The starting design was a nanobody modelled against ribosome-recycling factor from Neorickettsia. It sat across several target helices and adjoining loops, with CDR3 making most of the contacts and CDR1 and CDR2 adding the rest. All structures and binding effects here were computed, not measured.

Target sequence: MLEDVIKETNDKLRSSYEVFLSDLKGIRSGSLSVSILDGVIVSTHMGKLRLNQVASLSVVNNKMLSVQVWDKSTVGAVKDAILTSNLGMNPIVEGSVLRLPVPDLTEERRKELVKVLKKYGDRAKVAVRNIRRDAISRIKVLEKAKEISENDMHALLKKIDKIISEEDARIDDAVSKKETDILKV

Starting nanobody: EVQLVESGGRLVRTGGSLRLSCAASGFIFSDYNMGWFRQAPGKEREVVAAINANTKSTTHASFVKGRFTISRDNAKNTVYLQMNSLKPEDTAVYYCAALPPGVRSGKESYYYWGQGTQVTVSS

Structure prediction before any mutation:
Amino acid sequence: MLEDVIKETNDKLRSSYEVFLSDLKGIRSGSLSVSILDGVIVSTHMGKLRLNQVASLSVVNNKMLSVQVWDKSTVGAVKDAILTSNLGMNPIVEGSVLRLPVPDLTEERRKELVKVLKKYGDRAKVAVRNIRRDAISRIKVLEKAKEISENDMHALLKKIDKIISEEDARIDDAVSKKETDILKV
Amino acid sequence: EVQLVESGGRLVRTGGSLRLSCAASGFIFSDYNMGWFRQAPGKEREVVAAINANTKSTTHASFVKGRFTISRDNAKNTVYLQMNSLKPEDTAVYYCAALPPGVRSGKESYYYWGQGTQVTVSS
């Protein structure tokens, strides 16, 4: 019972952190990675699929990505999905392969991306604060129902504060690392 | 300094038409995806339409059902929203927004925002 609150809180924090990491992957960095394409959704005749479910992705060099589409009939849908994703790429279609030239980032552009990154960090911390609020509320309900003692409540609240503080630090660390990567020439 | 200035919002009758404009300055307009958002009192801000910088391809929210059309004029650094067959539920403050290249599109990804223009649709 007491460990259920802690386990549930940790599960919610893990899920929230995974959403946050997905958001960070959507911000272009100084080094080119296929991960910026992770969130691209392709509308096919078989439904909405993730890009990596219909194509093989690779980095050709620091300025070019390659998307090898497995089924030639979906090449058009893949092209459209990439164009609408706002990643600054104009696909060049050669049969089943799309080549994605990626323009260099100027210093000004990098600073703009850092501002978006900071916004994503703040949003992640709001999610953490909501998870903290829910955990505290549940602990207080259990104490008022006399399912745990007042001393047990204080011990749980202390554990929650530590877990939340560690998660805030993990978010800050991820933001700082991504910021360094964006600003790296 | 980046500025997005909306104009054209006013009172119109149900069934009427209205064209909103958003003048942009302080950035290379042709590089940025542009979008229109709206917020009715007591409701969350929602995307209305977006237009891609590179291809000028557009997306529109399902609730506009072909009634609204986003367009852009890169020579004038202006994005437009043509609004036809207006309904009372279209009453909202309409915002112009800009998304820097290098960030994957999403509801919360837009960084630069205008101050908004009020559209009111009477019965």
């Amino acid at each position: 019972m007491l460990e259920d609150v802690i386990k549930e809180t940790n599960d919610k924090l893990r899920s929230s952190y995974e959403v946050f990491l997905s958001d960070l992957k959507g911000i272009r960095s100084g080094s080119l990675s296929v991960s910026i394409l992770d969130g691209v959704i392709v509308s096919t005749h078989m439904g909405k699929l993730r890009l990596n479910q219909v194509a093989s992705l690779s980095v050709v060099n620091n300025k070019m990505l390659s998307v090898q589409v497995w089924d030639k009939s979906t090449v058009g849908a893949v092209k459209d999905a990439i164009l609408t994703s706002n990643l600054g790429m104009n696909p060049i279609v050669e049969g089943s392969v799309l080549r994605l030239p990626v323009p260099d980032l100027t210093e000004e552009r990098r600073k703009e991306l850092v501002k978006v990154l900071k916004k994503y960090g703040d949003r992640a911390k709001v999610a953490v604060r909501n998870i903290r609020r829910d955990a505290i509320s549940r602990i207080k309900v259990l104490e008022k129902a006399k399912e745990i003692s007042e001393n047990d409540m204080h011990a749980l609240l202390k554990k929650i504060d530590k877990i939340i503080s560690e998660e805030d630090a993990r978010i800050d660390d991820a933001v700082s690392k991504k910021e360094t990567d964006i600003l790296k020439v | 300094e980046v500025q997005l200035v909306e104009s054209g919002g006013r009172l119109v009758r149900t069934g009427g038409s209205l064209r909103l404009s958003c003048a942009a300055s302080g950035f290379i307009f042709s590089d940025y995806n542009m979008g229109w958002f709206r917020q009715a009192p007591g409701k969350e801000r929602e995307v209305v339409a977006a237009i891609n910088a590179n291809t000028k391809s557009t997306t529109h929210a399902s609730f506009v059902k072909g009634r609204f059309t986003i367009s852009r004029d890169n020579a004038k650094n202006t994005v437009y929203l043509q609004m036809n067959s207006l309904k009372p539920e279209d009453t909202a403050v309409y915002y112009c927004a800009a998304l820097p290249p290098g960030v994957r599109s999403g509801k919360e990804s837009y960084y630069y925002w205008g101050q908004g223009t009020q559209v009111t649709v009477s019965s």

Residues are numbered sequentially along each chain, not by an antibody scheme. Every swap was made in the nanobody.

## Variant 1: p.Pro100Asn and p.Arg104Gln

In CDR3, the backbone of Pro100 hydrogen-bonded to target Asn86. Arg104 bonded to the target backbone at Ser22, Gly26 and Ile36 and lay against Gly26 and Gly39. The thing to know about this pair is that it greatly weakened the predicted interaction. No reliable pose emerged. Losing proline's rigidity or arginine's reach could have been responsible, and the starting design was kept.

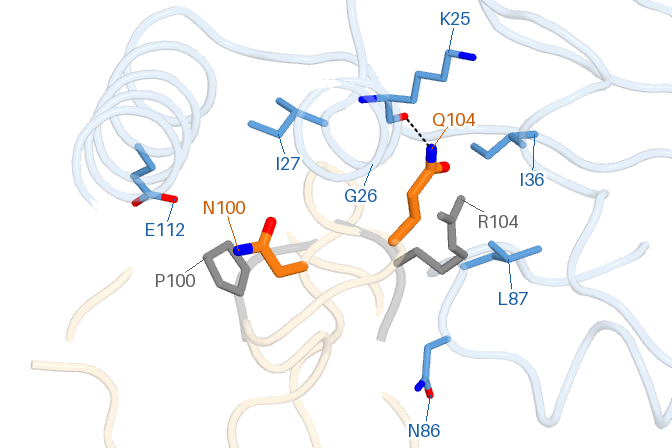
The p.Pro100Asn and p.Arg104Gln sites near target Gly26, Ile36 and Asn86, with old side chains gray, new ones orange and target residues blue. Throughout, dashed lines are the polar contacts of just the one model drawn; only those that persist from model to model count as bonds in the text.

## Variant 2: p.Ser105Leu

Ser105 in CDR3 hydrogen-bonded to the backbone of target Ser85 through both its own backbone and its hydroxyl. Predicted affinity after the swap stood far below that of the starting design. The nanobody could not be placed with confidence, perhaps because a bulky, nonpolar leucine suited this polar spot poorly.

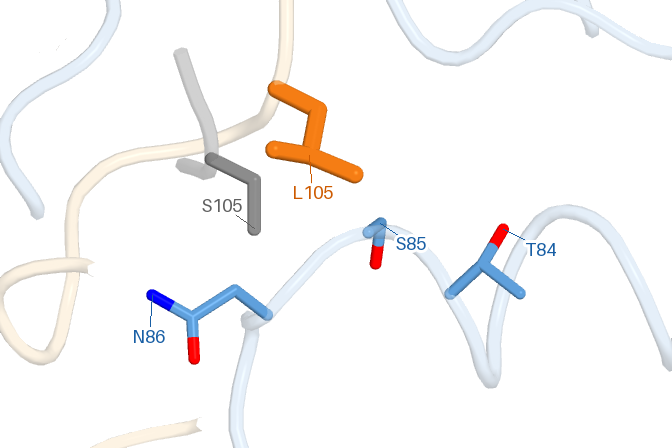
The p.Ser105Leu site beside target Thr84, Ser85 and Asn86.

## Variant 3: p.Asn54Lys and p.Gly102Thr

Asn54 in CDR2 only grazed target Asn90, while Gly102 in CDR3 bonded backbone to backbone with target Arg28. Under these swaps, the modelled interface became much weaker, and both were dropped. The pose was unresolved. A branched threonine may not have fitted where glycine approached so closely, though the lysine could also have contributed.

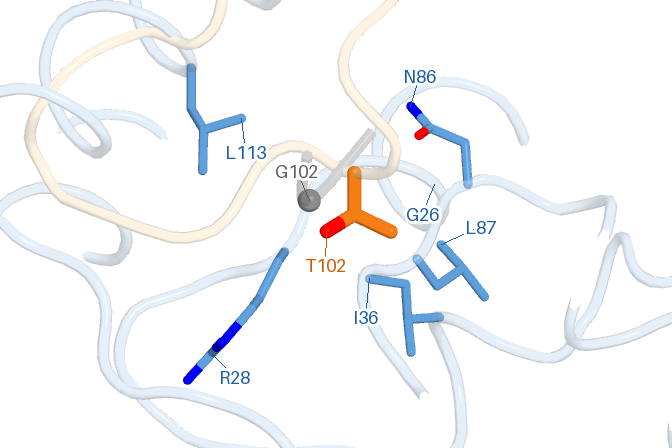
The p.Gly102Thr swap overlaid on the earlier pose, near target Gly26, Arg28 and Asn86.

## Variant 4: p.Asn33His

Asn33 in CDR1 rested against target Asn86. The swap strengthened the predicted interaction, making this the best design so far. Histidine rested against the same residue. Its ring may have fitted well in this setting, but the contacts offered no clear explanation.

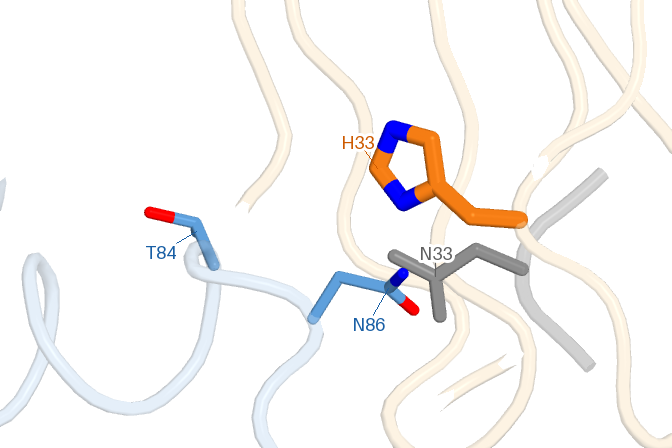
The p.Asn33His site with target Thr84 and Asn86.

## Variant 5: p.Val103Pro

Val103 in CDR3 touched target Val116 and hydrogen-bonded through its backbone to target Asn86. Computed affinity fell far below that of the His33 design. No dependable pose was found. Proline lacks an amide hydrogen and restricts the backbone, so it may have disrupted that bond or bent the loop.

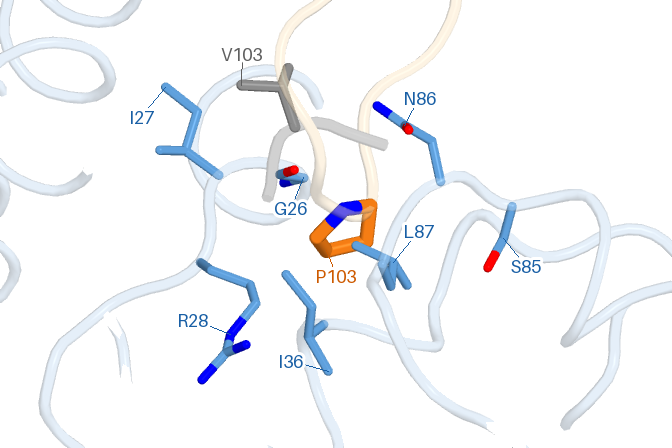
The p.Val103Pro swap overlaid on the earlier pose, near target Ile27, Asn86 and Leu87.

## Variant 6: p.Gly102Lys and p.Ser105Thr

In the His33 design, Gly102 paired with the target backbone at Arg28 and Asn86, and Ser105 did so at Ser85. With both CDR3 swaps, the predicted interface became far weaker, and neither was kept. The new contacts were uncertain. Crowding at position 102 would fit this result and variant 3, but the glycine was never replaced alone.

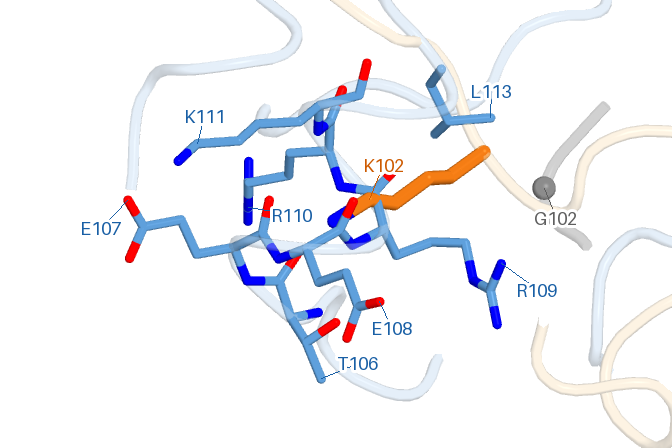
The p.Gly102Lys swap overlaid on the earlier pose, with target Arg109, Arg110 and Leu113.

## Variant 7: p.Asn52Glu

Asn52 in CDR2 hydrogen-bonded to the backbone of target Leu83. The main point about this swap is that it sharply weakened predicted binding relative to the His33 design. No convincing arrangement remained. Asparagine can donate a hydrogen bond to a backbone carbonyl, whereas the longer, charged glutamate cannot, which may explain the loss.

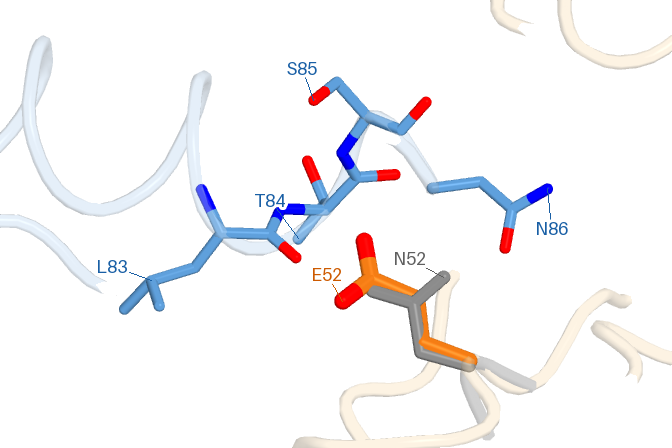
The p.Asn52Glu swap overlaid on the earlier pose, beside target Leu83 and Thr84.

## Variant 8: p.Glu108Gln and p.Tyr110Glu

Further along CDR3, the backbones of Glu108 and Tyr110 bonded to target Arg123 and Lys119, respectively. Expected affinity after these swaps stood far below that of the best design so far, and the pose was unreliable. Backbone bonds need no particular side chain, so moving a charge or removing the aromatic ring may instead have altered the loop's shape.

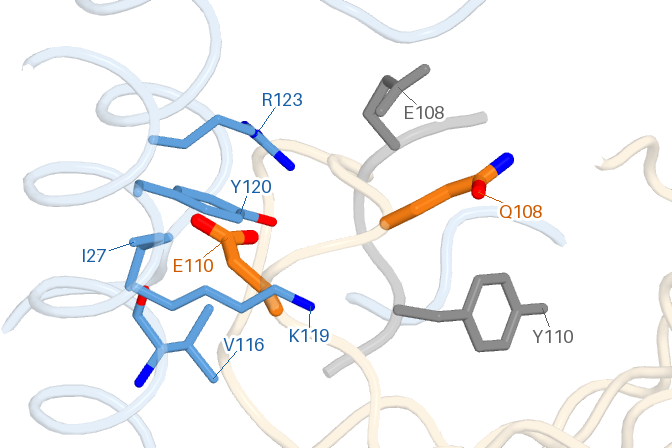
The p.Glu108Gln and p.Tyr110Glu swaps overlaid on the earlier pose, near target Lys119, Tyr120 and Arg123.

## Variant 9: p.Ser105Asp

Ser105 still shared a backbone hydrogen bond with target Ser85. Under this swap, the modelled interface became stronger, and Asp105 was carried forward with His33. Aspartate kept the bond and also nestled against Ser85. Elsewhere, nanobody Tyr32 gained a hydrogen bond to target Arg109 and contact with target Glu112, and the backbone of nanobody Leu99 bonded to target Asn86. Unlike leucine, a short polar side chain may have helped the loops settle.

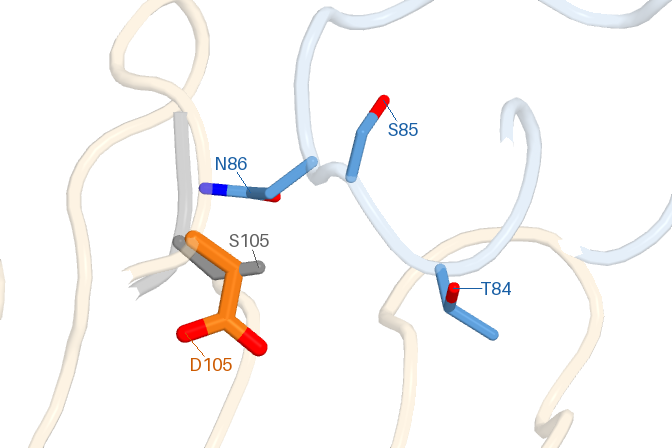
The p.Ser105Asp site beside target Thr84, Ser85 and Asn86.

## Variant 10: p.Ile28Thr and p.Thr55Asp

Ile28 in CDR1 had no lasting target contact, while Thr55 in CDR2 leaned on target Leu83. Together, the swaps greatly weakened the predicted interaction compared with the best design so far. No trustworthy pose resulted. Placing a charge against a hydrophobic leucine was a plausible cause, although the pair did not isolate it.

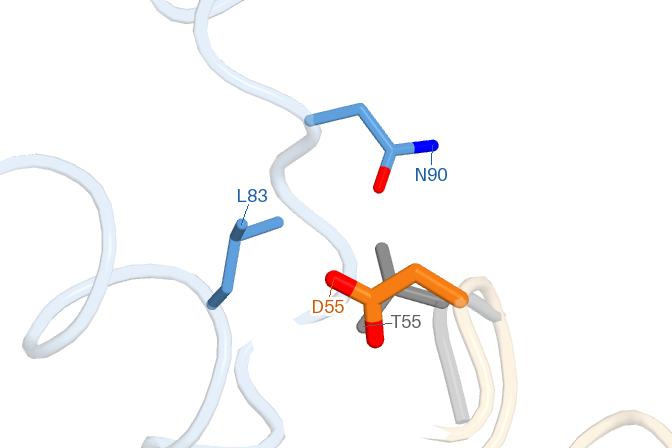
The p.Thr55Asp swap overlaid on the earlier pose, with target Leu83 and Asn90.

## Variant 11: p.Ile28Thr and p.His33Asn

In CDR1, Ile28 had no steady partner, and His33 lay against target Asn86. Predicted affinity after these swaps stood above that of the best design so far, and both were kept.

Thr28 likewise made no steady contact, and the restored Asn33 still met target Asn86. Nanobody Asn52 shifted its hydrogen bond from the target backbone at Leu83 to Thr84. Nanobody Leu99 lost its bond to target Asn86, and Asp105 lost its packing against target Ser85. These contacts did not explain the gain. Since histidine had helped earlier, either Thr28 outweighed its removal or the preference at position 33 depended on context. Tolerance of Thr28 also pointed toward Asp55 as the problem in variant 10.

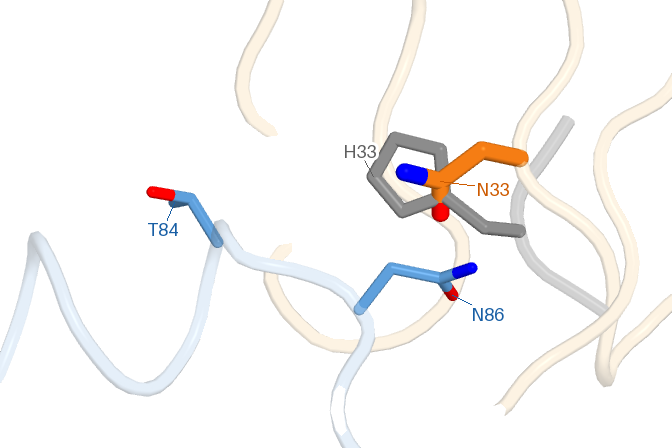
The p.His33Asn site with target Thr84 and Asn86.

## Variant 12: p.Tyr110Phe

Tyr110 in CDR3 bonded through its backbone to target Lys119. With phenylalanine there, the computed interface became much weaker than in variant 11, and no clear pose was obtained. Only a hydroxyl had been removed, so the backbone contact did not account for this. The hydroxyl may have supported the loop's conformation.

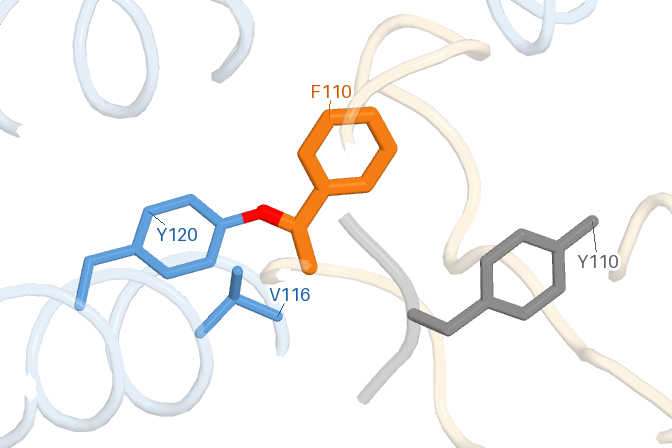
The p.Tyr110Phe site with target Val116 and Tyr120.

## Variant 13: p.Val103Trp and p.Glu108Gln

In CDR3, Val103 touched target Val116 and made a backbone bond to target Asn86, while the Glu108 backbone bonded to target Arg123. The thing to note is that this pair severely weakened predicted binding and was discarded. Its placement was uncertain. Tryptophan may have been too large for valine's space, but a cost from glutamine could not be excluded.

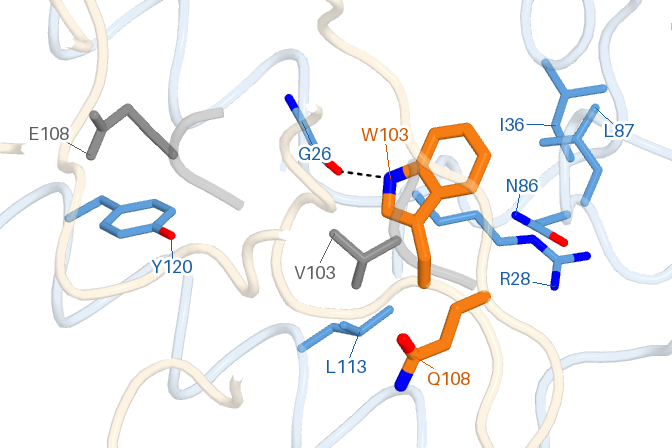
The p.Val103Trp and p.Glu108Gln sites with target Asn86, Leu87, Leu113 and Tyr120.

## Variant 14: p.Ser109Leu

The backbone of Ser109 in CDR3 hydrogen-bonded to target Tyr120. Modelled affinity after the swap stood far below that of variant 11. Leucine pressed against Tyr120 without that bond, and nanobody Tyr32 lost its packing against target Glu112. The added hydrophobic contact apparently did not repay those losses.

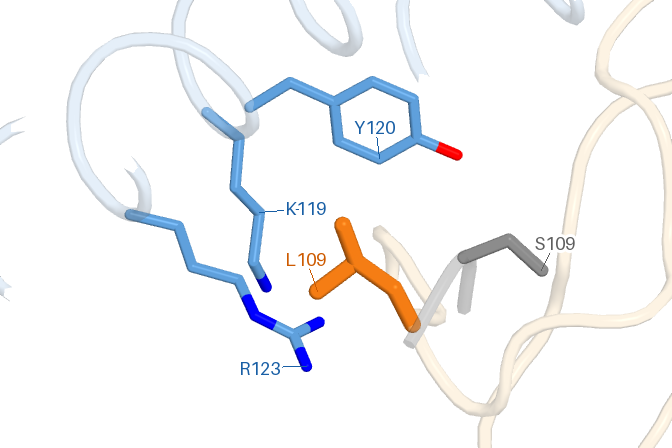
The p.Ser109Leu site near target Lys119, Tyr120 and Arg123.

## Variant 15: p.Arg104Ser

Arg104 in CDR3 bonded to the target backbone at Ser22 and Gly26 and lay across Gly26 and Gly39. Under this swap, the predicted interface became far weaker than that of the best design so far. No credible pose remained. Serine was probably too short to replace arginine's contacts, consistent with the loss in variant 1.

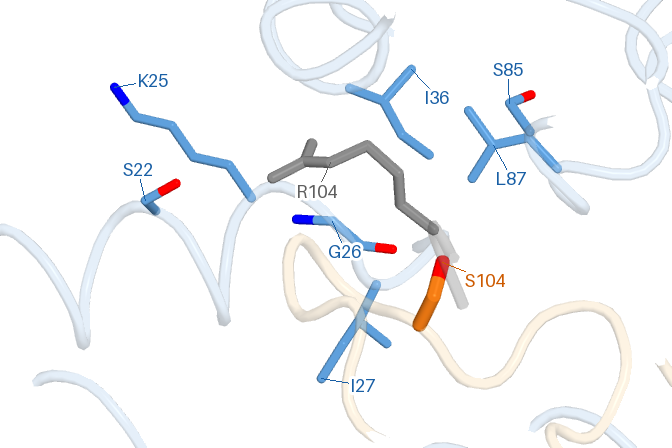
The p.Arg104Ser swap overlaid on the earlier pose, near target Ser22, Gly26 and Ile36.

## The overall best design

Variant 11 ranked highest, with predicted binding far better than the start and a moderately confident interface. Because position 33 had returned to asparagine, it differed from the start only by p.Ile28Thr and p.Ser105Asp.

Final nanobody: EVQLVESGGRLVRTGGSLRLSCAASGFTFSDYNMGWFRQAPGKEREVVAAINANTKSTTHASFVKGRFTISRDNAKNTVYLQMNSLKPEDTAVYYCAALPPGVRDGKESYYYWGQGTQVTVSS

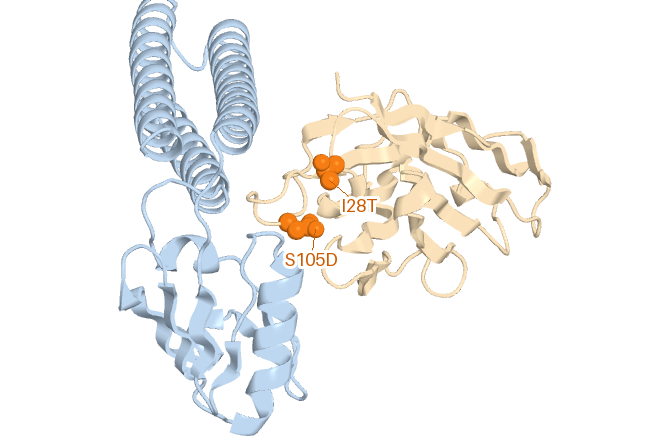
The whole final complex, with the target pale blue, the nanobody pale orange and the side chains from p.Ile28Thr and p.Ser105Asp as orange spheres.

## What this target wants from a binder

The predictions favored a CDR3 shaped for backbone hydrogen bonding. Nanobody positions 100 to 105 met target Gly26, Arg28, Ser85 and Asn86, while positions 108 to 111 followed the target helix bearing Lys119, Tyr120 and Arg123.

Single swaps supported valine over proline at nanobody position 103, a long arginine at 104, a short polar residue at 105 (preferably aspartate), a small serine at 109 and tyrosine with its hydroxyl at 110. In CDR2, they supported a hydrogen-bond donor such as asparagine at 52. Paired swaps suggested, less firmly, keeping Pro100, Gly102, Glu108 and an uncharged Thr55. Position 33 accepted asparagine or histidine, and position 28 accepted threonine.

The predictions argued against leucine at 105 or 109, glutamate at 52, and probably extra bulk at 102 or 103. Overall, they favored preserving the loop's close backbone fit over adding hydrophobic surface.